Reviewing nanobody mutants against a SnoaL-like domain-containing protein

The site on this SnoaL-like domain-containing protein posed a mixed chemical problem. Aromatic and aliphatic side chains lay close to several carboxylates, so a binder had to cover greasy surface without stranding charged groups away from water. All structures and binding effects described here came from computation, and none was measured.

Target sequence: MTLNTPKTWDELPPTITTYLTAHEAKDAATAITVFAPDAVVTDEGHTYRGHDSISDWLCNAASEFSFTTEFVGATTPEAGGVDVVQHLEGDFPGGTADLHFRFTLDGALITRLVIEP

Starting nanobody sequence: QVQLVESGGGLVRPGGSLRLSCAASGSSISLYNLGWYRQAPGKQRELVARIDHEGSTNYADSVKGRFTISRDNAKNAVYLQMNSLKPEDTAVYYCNALYPSSGVLEYWGQGTQVTVSS

The predicted pose of the binder on its target:
């Protein structure tokens, strides 16, 4: 079993790197293309189902803080999928934080994304 | 939505101790990074102590060795034990909760006054 093996950026599925790059660039039109029609996103304890809801969430990603994100690493948890860790640095209290992006894929599409600390 | 309410402030003599509490409601704080900040009259709000969701702590140099931050996720609370208090610790103390997310959520309490005076 090679579960939880660390992965580099170049080892990520293109679906995931497309999403992460588009999200950082605030490119909702590109980001939505990698979600399955019935995909589910969980962020901040809220759930967004389907393309319309996810597209609205992608467009409302504005924050009161200015911060950058940096890829730290990724693993493949035993439950399946890909767990990407990104490091946040910016003008919010504390200045830094780590954030998990937990993806579930079906072929080349995201079916579930959970964003949490 | 998280609401934060501080308590435990008051008047204390130099060398004394106080324990501040911050009760959270609305959501569990177990995944939040938590902190105490303070603001004295005419000064900027400054970090006192932080504790992340994994329990790692960070302190301002001016309070190291005297103050201890702790969290109790089961009680949905964060605490600041303040020992060996000095007049320069006089300030309003604020609880802060930060949830790392796509947009980074932040909440502040209303503050509790700590006065260290002879």
């Amino acid at each position: 079993m090679t579960l939880n093996t660390p992965k580099t950026w170049d080892e990520l599925p293109p679906t995931i790197t497309t999403y992460l790059t588009a999200h950082e660039a605030k490119d909702a039109a590109t980001a939505i293309t990698v979600f399955a029609p019935d995909a589910v996103v969980t962020d901040e304890g809220h759930t967004y189902r389907g393309h319309d809801s996810i597209s609205d969430w992608l467009c409302n990603a504005a924050s009161e803080f200015s911060f950058t994100t940096e890829f730290v690493g990724a693993t493949t948890p035993e439950a399946g999928g890909v767990d990407v860790v990104q490091h946040l640095e910016g003008d919010f209290p504390g200045g830094t934080a780590d954030l998990h992006f937990r993806f579930t894929l079906d072929g080349a599409l995201i079916t579930r994304l959970v964003i949490e600390p | 939505q998280v609401q934060l309410v501080e308590s435990g402030g008051g008047l204390v003599r130099p060398g004394g101790s106080l324990r501040l509490s911050c009760a959270a409601s609305g959501s569990s704080i177990s995944l939040y990074n938590l902190g105490w900040y303070r603001q004295a009259p005419g000064k900027q709000r400054e970090l006192v102590a932080r504790i992340d969701h994994e329990g790692s702590t960070n302190y301002a140099d001016s309070v190291k060795g005297r103050f201890t931050i702790s969290r109790d996720n089961a009680k949905n609370a964060v605490y600041l034990q303040m020992n060996s208090l000095k007049p320069e610790d006089t300030a309003v103390y604020y609880c802060n909760a930060l949830y790392p997310s796509s947009g980074v959520l932040e909440y502040w309490g209303q503050g509790t006054q700590v006065t260290v005076s002879s």

Residues are numbered sequentially along each chain, not by an antibody scheme. The nanobody made most of its contacts through CDR3. Each mutant was built on the reference, meaning the best design so far, and compared with it.

The first mutant had aspartate in place of both Arg50 in CDR2 and Pro100 in CDR3, and arginine in place of Gly103. Arg50 had touched target Gly94, Pro100 had lain against target Ala97 and Pro117, and the Gly103 backbone had hydrogen-bonded to target Ser63. Predicted binding was greatly reduced, and the starting design remained the reference. No reliable pose emerged. Adding charge to largely nonpolar contacts may have been costly, though no single mutation could be blamed.

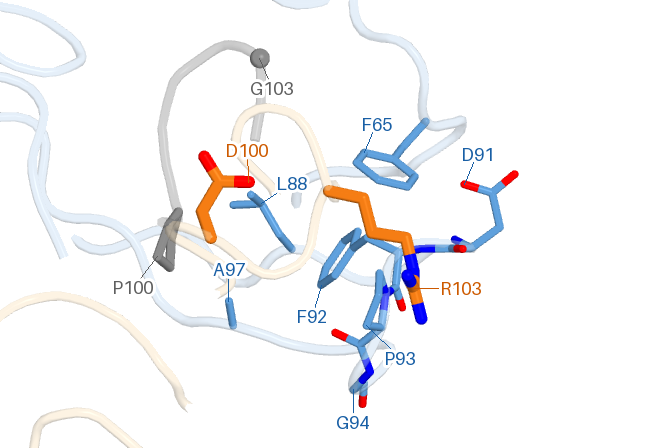
Arg103 and Asp100 overlaid on the reference pose near target Phe65, Phe92 and Ala97, with old side chains gray, new ones orange and target residues blue. Dashes in these pictures mark polar contacts in a single prediction; some don't hold up in repeat predictions, and the text doesn't count them.

Next came arginine in place of Ser102, a CDR3 residue that had hydrogen-bonded to target Asp43 through side chain and backbone. Predicted binding was improved, and this mutant became the reference. Arg102 formed a salt bridge with Asp43, packed against target His23, Trp57 and Ala61, and hydrogen-bonded to the target backbone at Trp57 and Asn60. Its length probably let it cover surface beyond the reach of serine while placing a charged, hydrogen-donating tip among oxygen atoms.

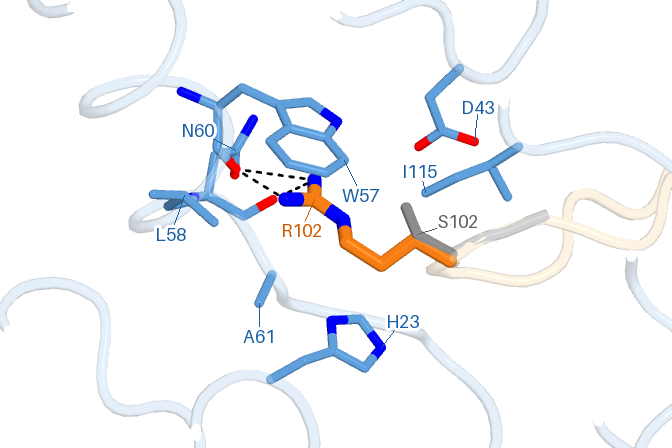
Arginine in place of Ser102, with target His23, Asp43, Trp57 and Asn60.

Methionine in place of Arg102 was then paired with tyrosine in place of Gly103, altering the residue that bridged to target Asp43 and the one bonded to target Ser63. The modelled interaction got much weaker, and the pair was dropped. The model found no convincing pose. Methionine kept much of the length of arginine but could not donate its hydrogen bonds, a plausible cost that could not be separated from that of the tyrosine.

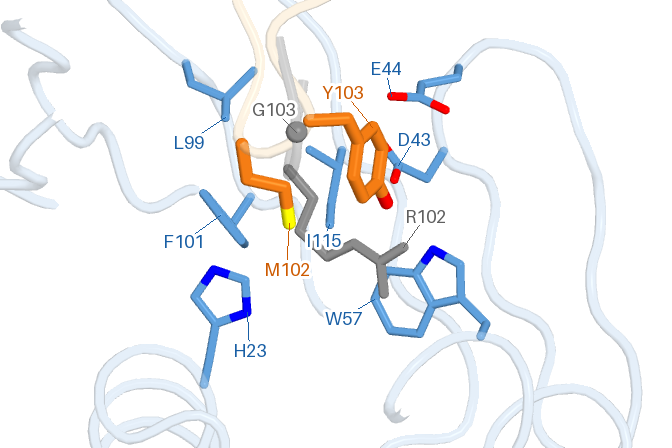
Met102 and Tyr103 overlaid on the reference pose, with target His23, Asp43, Glu44 and Trp57.

In CDR1, tyrosine was tried in place of Leu31, which had rested on target Pro117. This mutation alone was predicted to diminish binding sharply and was not kept. With no dependable pose, the cause was uncertain, but a long, rigid ring may have fitted poorly where leucine had sat.

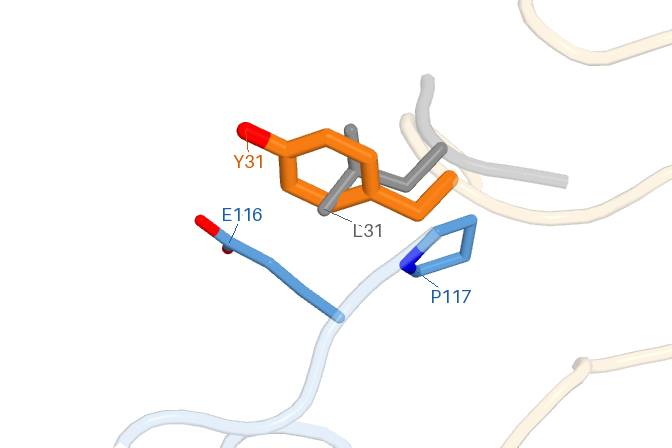
Tyrosine in place of Leu31, with target Glu116 and Pro117.

Another mutant carried valine in place of both Pro100 and Arg102, and lysine in place of Glu106. The proline had touched target Ala97 and Pro117, and the arginine had reached target Asp43 and Trp57. Glu106 had packed on target Phe65 and Pro93, close to the like charge of target Glu64. Predicted binding was far weaker, so the reference stood. The complex was too uncertain to read, but losing the arginine's contacts may have outweighed any relief of repulsion.

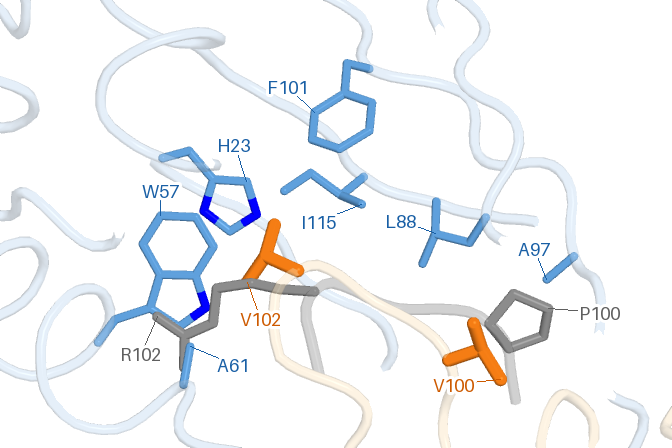
Val102 and Val100, with target His23, Trp57, Ala61 and Ala97.

Phenylalanine in place of Tyr99 came together with tryptophan in place of Val104. Tyr99 had lain against target Glu44 and Pro117, and Val104 against target Phe65, Phe67 and Phe92. The pair was predicted to diminish binding greatly and was discarded. No trustworthy pose resulted. Tryptophan may have overfilled the space among the phenylalanines, although the missing tyrosine hydroxyl could also have mattered.

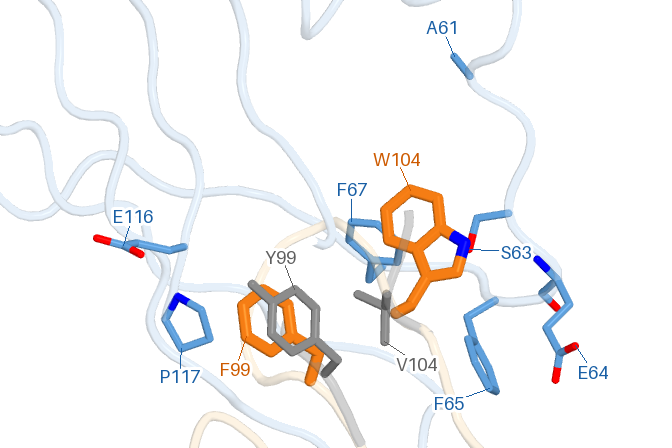
Trp104 and Phe99 overlaid on the reference pose, with target Phe65, Phe67 and Pro117.

Tryptophan in place of Val104 was also combined with valine in place of Tyr99 and methionine in place of Glu106. The old residues had met the target's phenylalanine cluster, its Glu44 and Pro117, and its Phe65 and Pro93, respectively. Predicted binding was severely reduced, and the reference was retained. Again no pose could be trusted. Crowding by tryptophan remained a possible explanation, but it was never tested with Tyr99 intact.

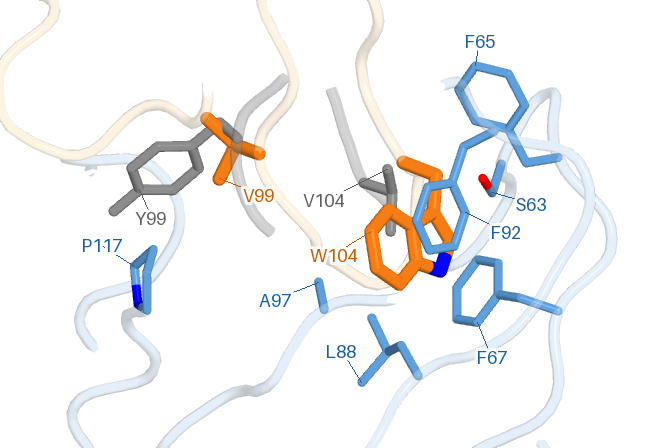
Trp104 and Val99 overlaid on the reference pose, with target Phe65, Phe67, Phe92 and Pro117.

The following mutant had valine in place of Leu98, arginine in place of Tyr99 and tryptophan in place of Arg102. Leu98 had touched target Phe92, Tyr99 target Glu44 and Pro117, and Arg102 the target surface around Asp43 and Trp57. The modelled interaction got far weaker, and all three were set aside. No clear pose formed, perhaps because several CDR3 contacts were disturbed at once.

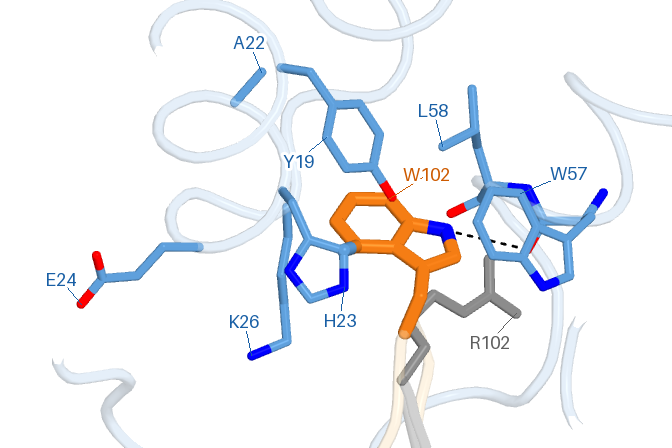
Tryptophan in place of Arg102, with target Tyr19, His23, Trp57 and Leu58.

Lysine in place of His53 and histidine in place of Ser101 then accompanied tryptophan in place of Arg102. His53, in CDR2, had packed on target Pro117, Ser101 had begun with a hydrogen bond to target Glu44, and Arg102 had paired with target Asp43. Predicted binding was much weaker, leaving the reference as it was. The pose was unresolved, though two adjacent rings may have been too bulky for this stretch of CDR3.

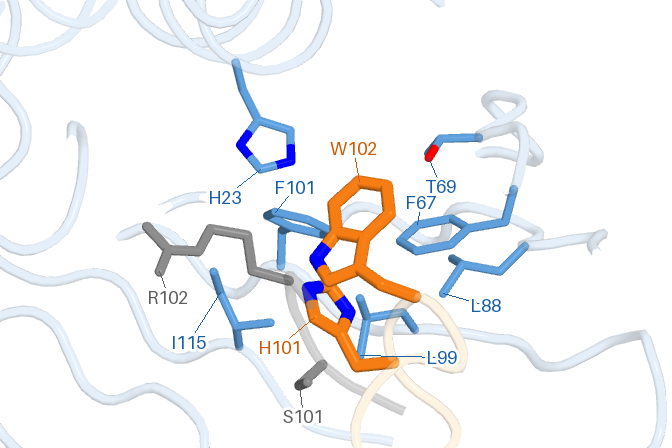
Trp102 and His101 overlaid on the reference pose, with target His23, Phe67, Leu99 and Ile115.

Histidine in place of Ser101 and tryptophan in place of Arg102 appeared again, now with arginine in place of Tyr99. All three old residues had contacted target Asp43 or Glu44. This combination was predicted to diminish binding heavily and was not carried forward. It gave no credible pose. An arginine at binder position 99 apparently could not make up for the other changes, despite the nearby acids.

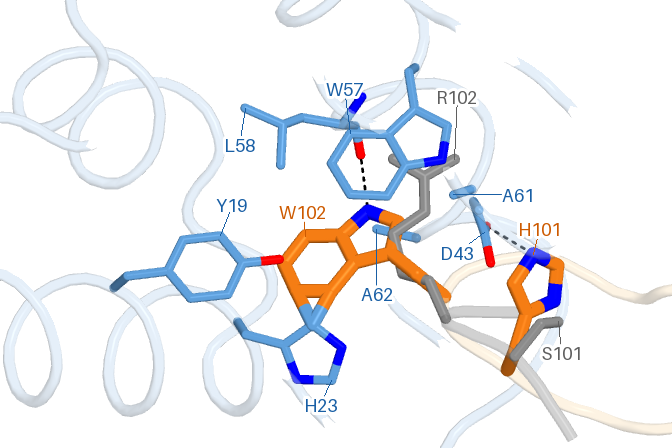
Trp102 and His101, with target His23, Asp43, Trp57 and Leu58.

Serine in place of Tyr99 was tested alone, at the contact with target Glu44 and Pro117. Predicted binding was greatly reduced, and the tyrosine stayed. The model could not place this mutant with confidence. Since serine also has a hydroxyl, the ring's reach and packing surface probably mattered.

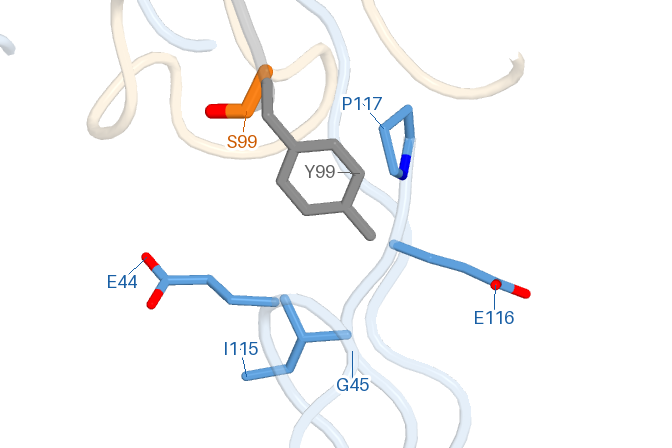
Ser99 overlaid on the reference pose, with target Glu44, Ile115 and Pro117.

Three consecutive residues changed next, with valine in place of Leu98, asparagine in place of Tyr99 and isoleucine in place of Pro100. Between them, the originals had covered target Phe92, Glu44, Ala97 and Pro117. The modelled interaction got much weaker, and the reference held. No firm pose was obtained. Going by the serine mutant, loss of the tyrosine could have been enough to explain this.

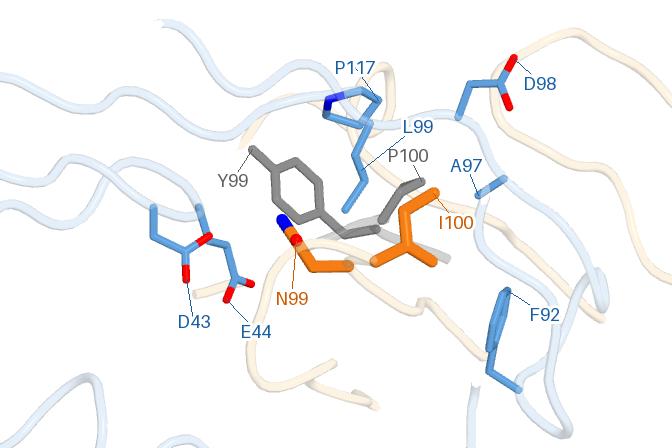
Ile100 and Asn99, with target Glu44, Phe92, Ala97 and Pro117.

Isoleucine in place of Pro100 was then joined by leucine in place of Gly103 and isoleucine in place of Val104. The proline had touched target Ala97 and Pro117, the glycine had bonded to target Ser63, and the valine had met the target's three phenylalanines. The set was predicted to boost binding and became the reference. Ile100 packed on target Phe92 and Ala97, and Leu103 lay along target Asn60 through Ser63. Ile104 kept the phenylalanines, added target Leu88 and made a backbone hydrogen bond to Ser63. Elsewhere, binder Tyr32 gained a hydrogen bond to target Glu44, Leu98 shifted from Phe92 to Phe65, and Tyr99 lost Pro117. Modest aliphatic additions probably filled the interface better, though their shares were unknown.

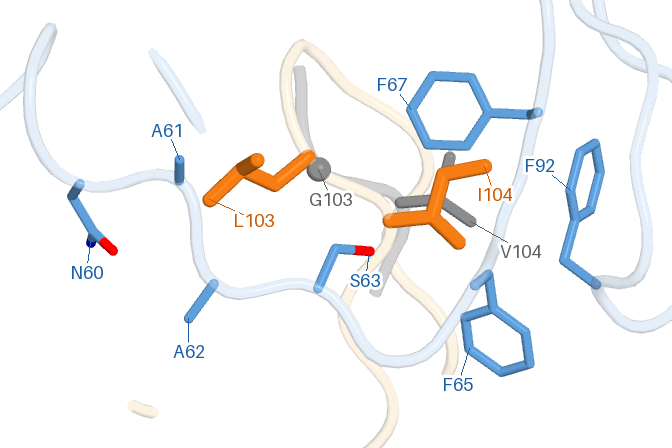
Ile104 and Leu103, with target Asn60, Ser63, Phe65, Phe67 and Phe92.

The next mutant had arginine in place of Ser30, aspartate in place of Asn33 and glycine in place of Ser101. The two CDR1 residues had made no lasting target contact, while Ser101 by now hydrogen-bonded to target Asp43. Predicted binding was stronger, and all three entered the reference. Arg30 formed a salt bridge with target Glu116, Asp33 had no stable partner, and Gly101 only grazed target Asp43, Leu99 and Ile115. Binder Tyr99 gained hydrogen bonds to Asp43 and the Ile115 backbone. The new charge pair may have helped, as may the room left by glycine.

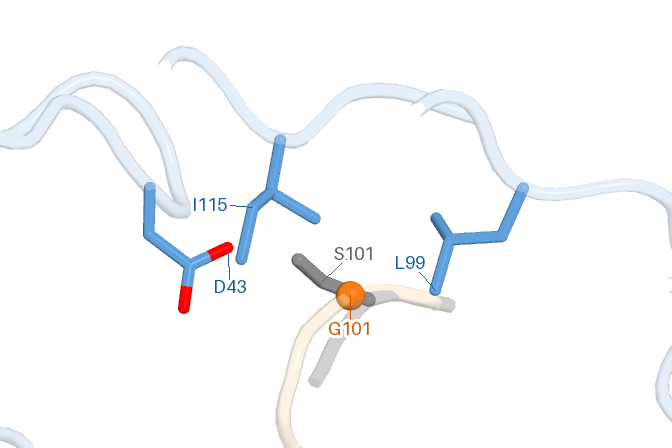
Glycine in place of Ser101, with target Asp43, Leu99 and Ile115.

Leucine in place of Ile100, tryptophan in place of Arg102 and phenylalanine in place of Ile104 followed. The isoleucines had packed on target Ala97 and the phenylalanine cluster. Arg102 had lain against target His23, Trp57 and Leu58, hydrogen-bonding to the nearby backbone. Predicted binding was far weaker, and the mutant was dropped. It had no well-defined pose. Rings may have suited these spaces poorly, and tryptophan could not have matched the arginine's several hydrogen bonds.

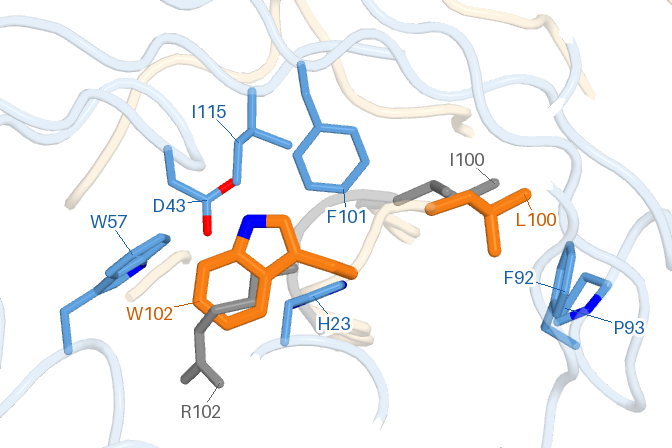
Trp102 and Leu100 overlaid on the reference pose, with target His23, Asp43, Trp57 and Phe92.

Arginine in place of Leu105 was paired with glutamine in place of Glu106. Leu105 had only brushed target Glu44 and Ala62, and Glu106 had packed on target Phe65 near the negative Glu64. The modelled interaction got stronger, making this the reference. Gln106 hydrogen-bonded to Glu64 and kept Phe65, whereas Arg105 made just glancing contact with target Glu44 and Asn60. Binder Tyr99 regained Pro117 and lost Asp43, to which the Arg102 backbone now bonded. Trading repulsion for a hydrogen bond was the likely benefit, although the added positive charge may have contributed.

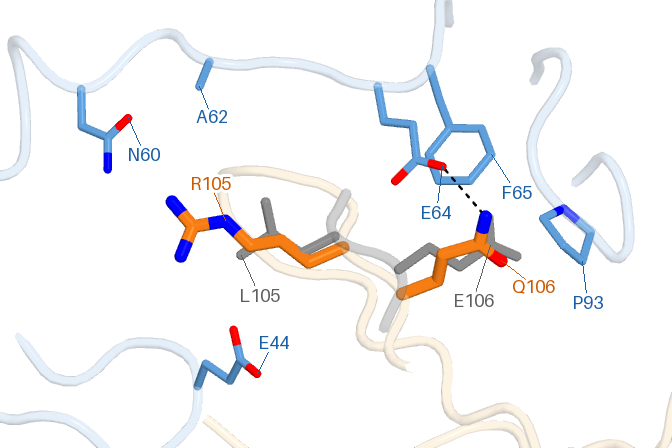
Gln106 and Arg105, with target Glu44, Asn60, Glu64 and Phe65.

That mutant was the best overall, with a confidently modelled interface and much stronger predicted binding than the starting design. It carried Arg30, Asp33, Ile100, Gly101, Arg102, Leu103, Ile104, Arg105 and Gln106.

Final nanobody sequence: QVQLVESGGGLVRPGGSLRLSCAASGSSIRLYDLGWYRQAPGKQRELVARIDHEGSTNYADSVKGRFTISRDNAKNAVYLQMNSLKPEDTAVYYCNALYIGRLIRQYWGQGTQVTVSS

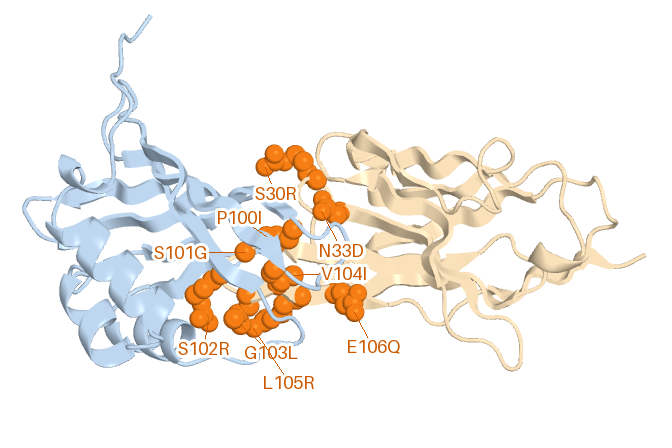
The whole final complex, with the target pale blue, the binder pale orange and side chains that differ from the start as orange spheres.

The predictions favored a CDR3 that matched each part of the site. The clearest case was arginine at binder position 102, packed against target His23, Trp57 and Leu58 and hydrogen-bonded to the target backbone. Its early salt bridge did not persist, nor did that of Arg30. Single mutations also supported keeping binder Tyr99, against target Glu44 and Pro117, and Leu31, against Pro117. On evidence from combined mutations, the models favored isoleucine at 100 and 104 for the hydrophobic patch around target Phe92, leucine at 103, a small residue at 101, and a neutral hydrogen-bond donor at 106 facing target Glu64. They argued against shrinking Tyr99 or putting tyrosine at 31 and, less directly, against replacing Arg102, placing an aromatic ring at 104 or leaving an acid beside Glu64.